Side-chain swaps in a minibinder against a human plasminogen kringle domain

The target was a kringle domain of human plasminogen, with the sequence: ECMHCSGENYDGKISKTMSGLECQAWDSQSPHAHGYIPSKFPNKNLKKNYCRNPDRELRPWCFTTDPNKRWELCDIPRC

The starting design was an 89-residue minibinder: QNAFNYYMKEYKKIMKKMPKAEDMDSIMEVIELFIELQDMVVKDLRKAEKKLAKLKENSKRYKEIIKEIKDYKILILMIIPNMAILRSQ

Predicted starting complex, target first:
Amino acid sequence: ECMHCSGENYDGKISKTMSGLECQAWDSQSPHAHGYIPSKFPNKNLKKNYCRNPDRELRPWCFTTDPNKRWELCDIPRC
Amino acid sequence: QNAFNYYMKEYKKIMKKMPKAEDMDSIMEVIELFIELQDMVVKDLRKAEKKLAKLKENSKRYKEIIKEIKDYKILILMIIPNMAILRSQ
């Protein structure tokens, strides 16, 4: 469960952010409504609530299940 | 010949849509357009890197490809802060 570069191709199962928050599922709009719809980006592997990097951020990230924290980077070990 | 100029024009078109993206459907469209552009630029960046590996270092063609690679990297970096804005909405 490690990443190369900024984790653009990361396909592991880490589902917690760097501060320990559980990730919101990509196919859910609660608590955060968002535009990263799995069916619109099939090649980005937006699966379940796993940390992903669909937009070349510095590292994988997710929307969080905390309604007061919209999104956050994930701490994914490098290979 | 100059795929960078095409990509820059596409980037500018998307930037004109950014201020008008007020609802989730419009935001999703702009996200999709930027990701699609980014993926195309990365694909051409990888092609240019493969061409560079075959060229004599510091030749005229080598220097041309180095500049092309730098330009693609700049455009990828220009997209990143816009995605942060869209992600935060």

All structures and changes in binding described here are the predictions of a computational model, and none was observed experimentally.

The first trial made the binder swaps M24Q and V42E, and computed binding went down. Both sites lay on helix 2. M24 had rested against target A33 and H34, whereas glutamine reached only A33. E42 formed a salt bridge with target R56, but binder I31 lost its packing against target G35 and F41. The lost packing may have outweighed the new charge pair, and the starting design was kept.

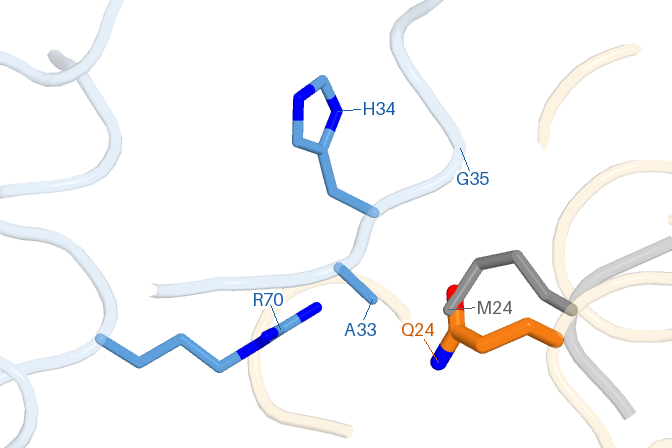
M24Q beside target A33, H34, G35 and R70, with the old side chain in gray, the new one in orange and target residues in blue. The close-ups each come from a single predicted structure, whose polar contacts are dashed; the text counts only contacts that most of the models share.

The second trial combined M24L, M28A and D39T, and predicted affinity was probably lower. Leucine preserved the contacts of M24, but the small alanine at 28 no longer reached target I37. Threonine, being uncharged, could not maintain the salt bridge from D39 to target K44. Either loss could have contributed, and the swaps were dropped.

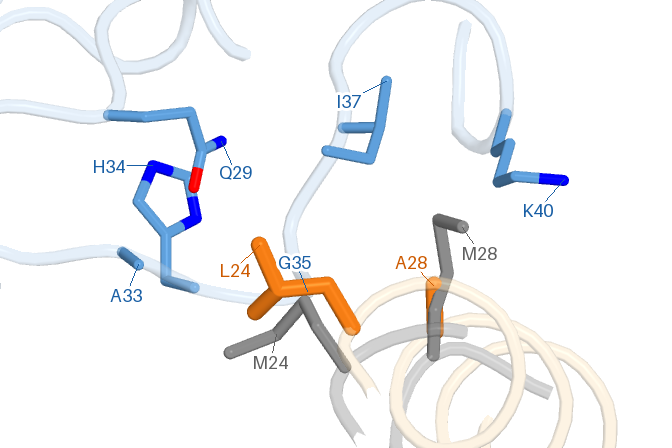
M28A and M24L with target Q29, A33, H34, G35, I37 and K40.

In the third trial, Q38N and D39E gave a better predicted binder. Midway along helix 2, the shorter amide of N38 stayed against target R56 and added a hydrogen bond to it, while the longer E39 retained the salt bridge with target K44. Binder M28 also settled against target Y36 and F41, although I31 lost some packing. The effects of the two swaps could not be separated, and both entered the best design so far.

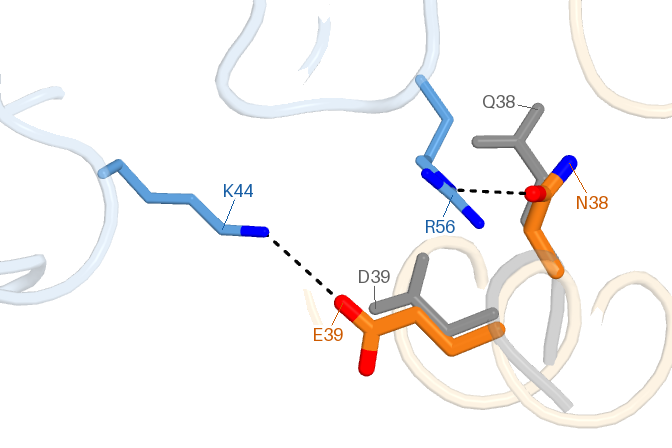
Q38N and D39E near target K44 and R56, with the old binder laid onto the new pose.

The fourth trial, R87K with Q89F, scored far below the best design so far. R87, on helix 3, had lain against target W61, F63 and W71 while forming salt bridges with target D55 and E57. Lysine kept all of these contacts, and loop position 89 only grazed target R70 with either side chain, so these contacts did not explain the drop. Arginine's flat, charged head may fit this aromatic, acidic pocket better, but Q89F could not be excluded as a cause.

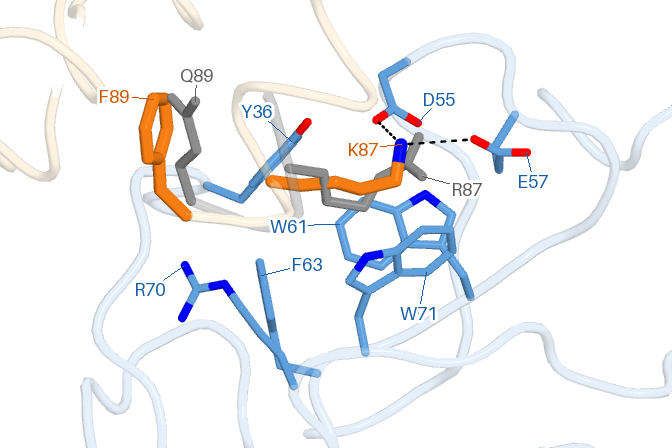
R87K and Q89F with target Y36, D55, E57, W61, F63, R70 and W71.

With M24A and S88A in the fifth trial, computed binding went down sharply. Alanine at 24 gave up methionine's packing against target H34 and G35. At the end of helix 3, S88 had hydrogen-bonded to target W71 and, through a backbone contact, to target R70, while alanine merely brushed both. Trimming these side chains plausibly loosened both ends of the interface, and neither swap was retained.

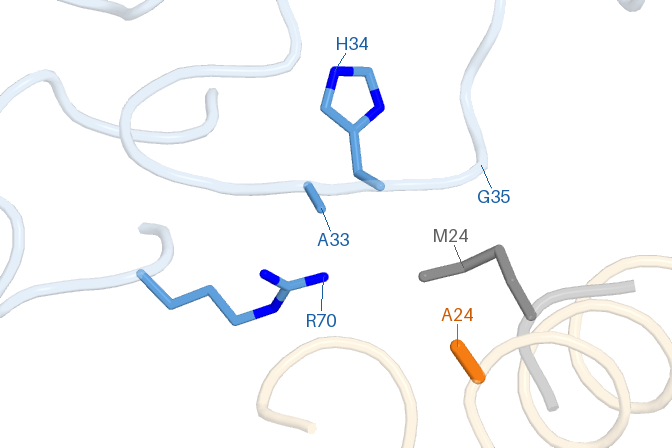
M24A with target A33, H34, G35 and R70.

The sixth trial introduced I31E, E32W and M83R and produced a far poorer predicted binder. The original residues had contacted target Y36, F41 and D55, respectively. The variant could not be placed reliably on the target, leaving no new contacts to interpret. A charge at the hydrophobic position 31 or extra bulk at 32 or 83 might have disturbed the fit.

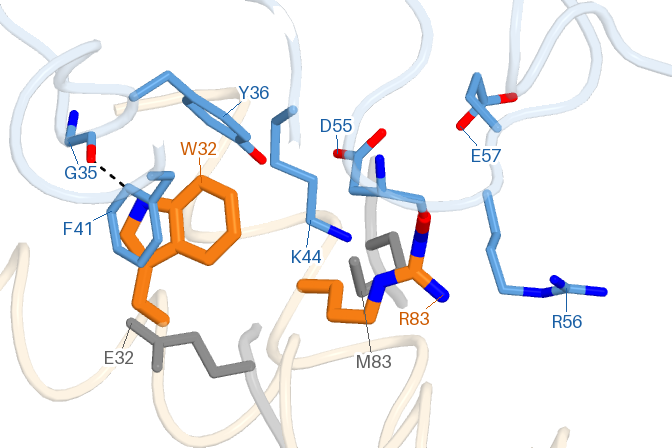
E32W and M83R with target G35, Y36, F41, K44, D55, R56 and E57.

Predicted affinity was lower in the seventh trial, which comprised M24Q, D25E and M28T. Q24 left target H34 and G35 for a hydrogen bond with target Q29, and position 25 had no stable partner before or after. T28 bonded to the backbone of target G35 but lacked methionine's contact with target Y36. Binder N38 also lost its hydrogen bond to target R56. The new polar contacts apparently did not make up for these losses.

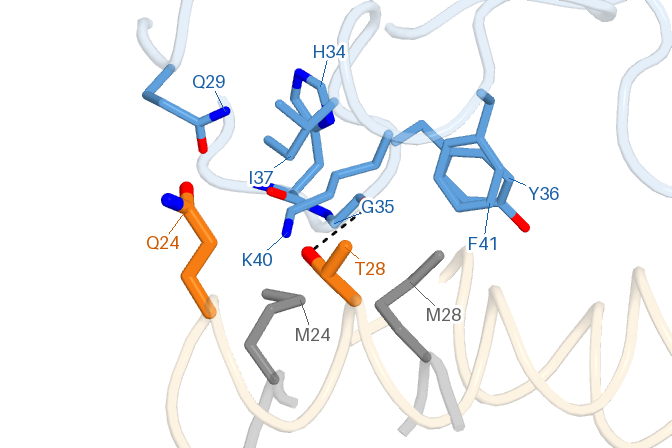
M28T and M24Q with target Q29, H34, G35, Y36, I37, K40 and F41.

The swaps of the eighth trial, M28I and Q89L, were expected to hurt binding. Isoleucine touched target I37 and K40 in place of the rings of Y36 and F41, and the bond between binder N38 and target R56 again disappeared. L89 remained on the fringe of the interface. A branched side chain at 28 may follow the aromatic surface less readily than flexible methionine, although that swap was not tested alone.

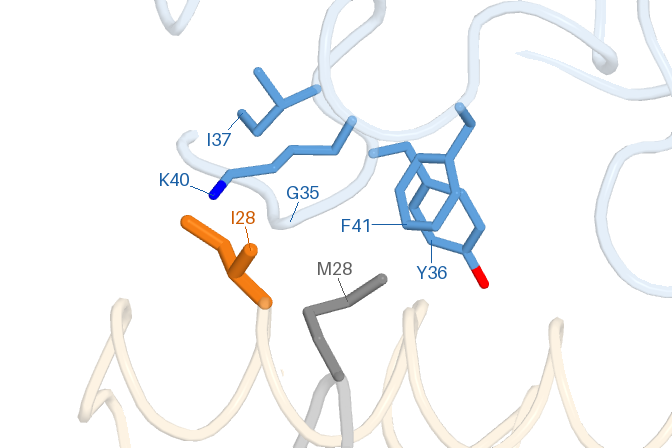
M28I with target G35, Y36, I37, K40 and F41.

The ninth trial paired I35H with Q89W and scored far below the best design so far. I35, on helix 2, had leaned on target D55, while Q89 had hardly met the target. No dependable bound arrangement emerged for the variant. A polar ring may have fitted badly where isoleucine sat, but there were no new contacts to support this reading.

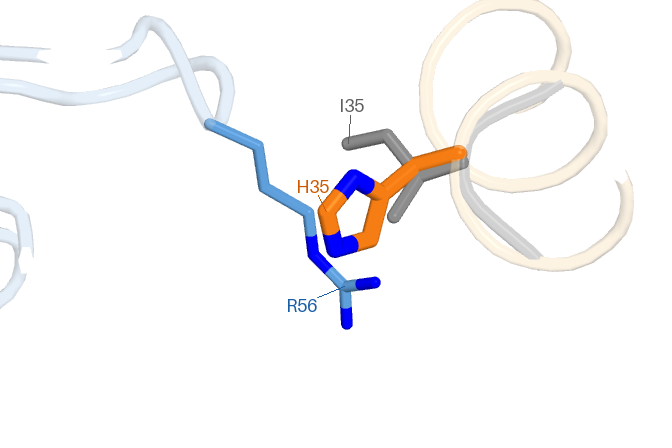
I35H near target R56, with the old binder laid onto the new pose.

In the tenth trial, M28S and I31L left computed binding about the same. Serine surrendered the packing against target Y36 and F41 but hydrogen-bonded to target K40 and the backbone of G35. Leucine at 31 covered target G35, Y36 and F41, where isoleucine had touched only Y36. This suggested that the two positions, a helical turn apart, could share the work of covering the aromatic patch. With no gain, the swaps were not carried forward.

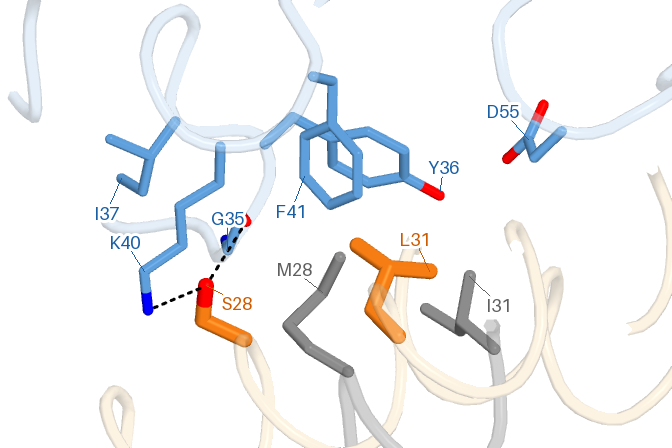
M28S and I31L with target G35, Y36, I37, K40, F41 and D55.

The eleventh trial, R46N with Q89D, yielded a poorer predicted binder. Asparagine removed a positive charge on helix 2 that had been close to target R56, which would ordinarily relieve repulsion, but it made no lasting contact of its own. D89, like glutamine, scarcely reached target R70. The contacts offered no clear reason for the decline.

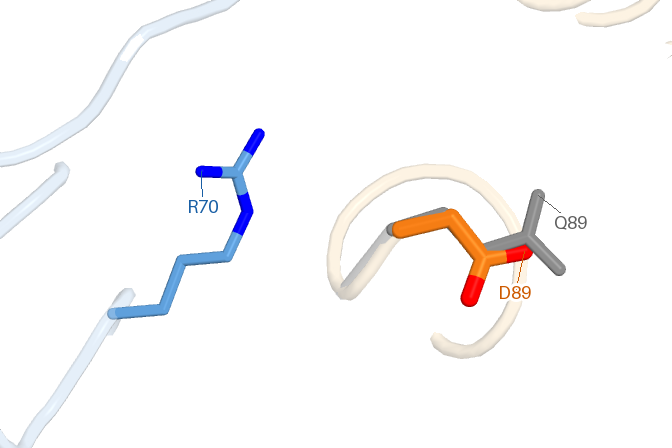
Q89D beside target R70.

For the twelfth trial the swaps were N38Q and M83K, and computed binding went up. The restored glutamine lay against target R56 and hydrogen-bonded to its backbone. On helix 3, K83 packed against target D55 as methionine had, now bringing a positive charge near that acid, although no salt bridge was modelled. Binder E39 lost its bridge to target K44. Better charge matching or the backbone bond could have accounted for the gain, and this variant became the best design so far.

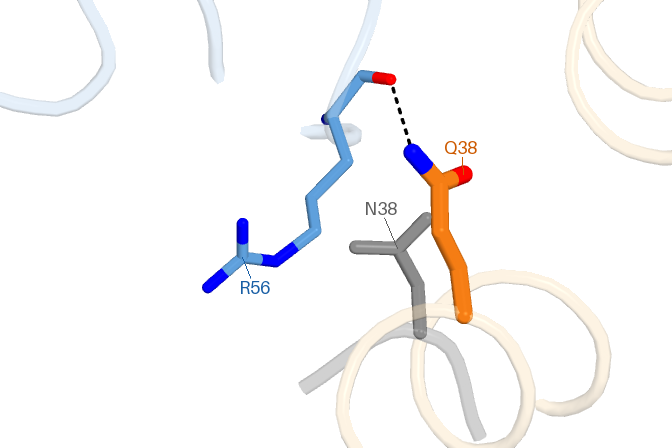
N38Q beside target R56.

Predicted affinity was essentially unchanged by M24Q, E32M and R46E in the thirteenth trial. This time Q24 stayed against target H34 and bonded to the backbone of G35. M32 made fuller contact with target F41 than glutamate had, and binder D25 gained a salt bridge with target K40, while position 46 had no steady partner in either form. These additions brought no clear benefit, and the swaps were set aside.

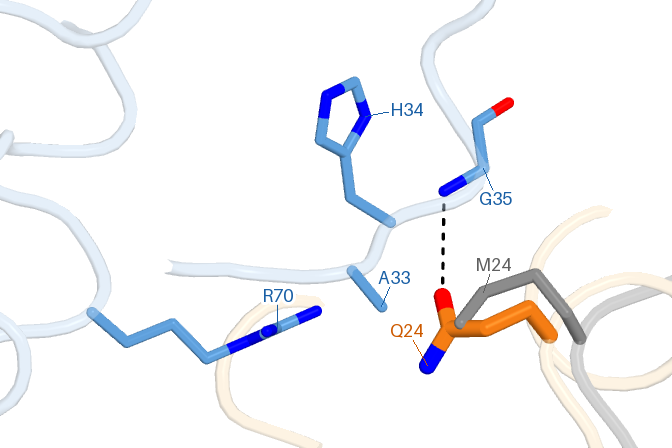
M24Q with target A33, H34, G35 and R70.

The fourteenth trial made E39Y and K83H, a pair expected to hurt binding severely. E39 had by then formed a salt bridge with target R56, and K83 had sat against target D55. The model found no trustworthy placement for the variant. Each swap replaced a flexible, complementary charge with a largely neutral ring, so lost attraction or poor fit at either site could have been responsible.

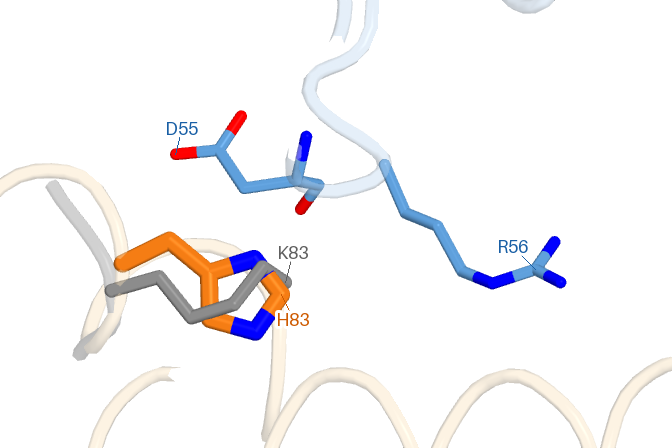
K83H with target D55 and R56.

The fifteenth trial, combining V42E, R46E and P81E, scored slightly above the best design so far. Valine had only skimmed target R56, whereas E42 formed a salt bridge with it, and binder I35 gained packing against the same arginine. Neither E46 nor E81, on helix 3, held a stable target contact. The bridge was a plausible contributor, although it had also formed in the first trial, where V42E accompanied M24Q and computed binding fell. All three swaps were kept.

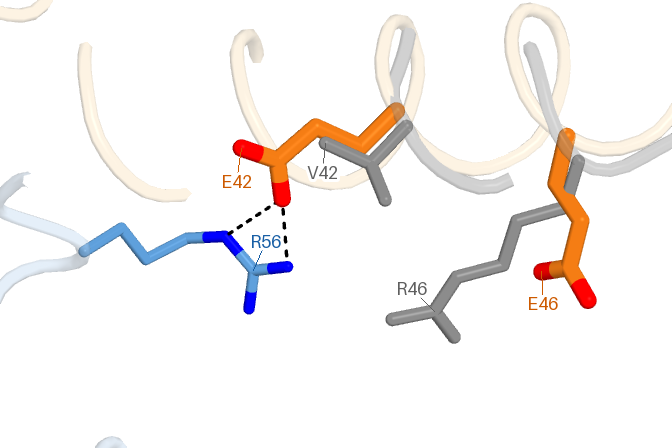
V42E and R46E near target R56.

This variant was the best design overall, with a predicted affinity far higher than that of the start and a confidently modelled interface. Its net swaps were D39E, V42E, R46E, P81E and M83K, giving the sequence: QNAFNYYMKEYKKIMKKMPKAEDMDSIMEVIELFIELQEMVEKDLEKAEKKLAKLKENSKRYKEIIKEIKDYKILILMIIENKAILRSQ

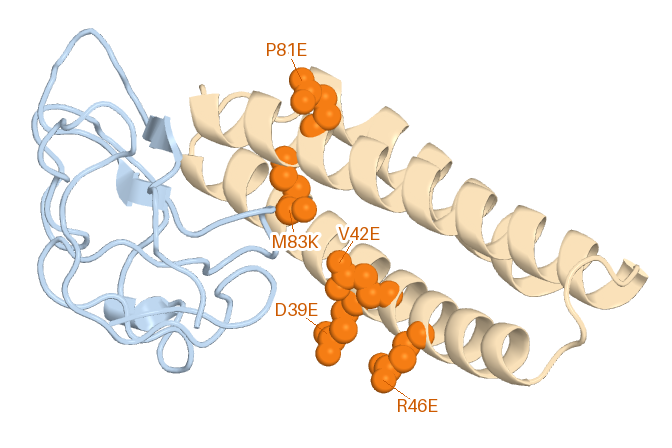
The whole final complex, with the target in pale blue, the binder in pale orange and side chains that differ from the start as orange spheres.

Taken together, the predictions favored a binder that matched three regions of the target. At the acidic, aromatic pocket formed by target D55, E57, W61, F63 and W71, they favored arginine at binder position 87, supported by a hydrogen-bonding serine at 88 and lysine at 83. Around target R56, they favored isoleucine at 35, a hydrogen-bonding amide at 38 and glutamates at 39 and 42. Over target H34, G35, Y36 and F41, they favored methionines at 24 and 28 and an aliphatic residue at 31, although polar residues at 24 or 28 were tolerated in some combinations.

The predictions most strongly disfavored variants that cut 24 and 88 to alanine, put a charge at 31, placed rings at 32, 35, 39 or 83, or exchanged R87 for lysine. No variant altered at 89 improved. Because every trial combined swaps, these preferences applied most securely to the combinations tested and only by inference to single positions.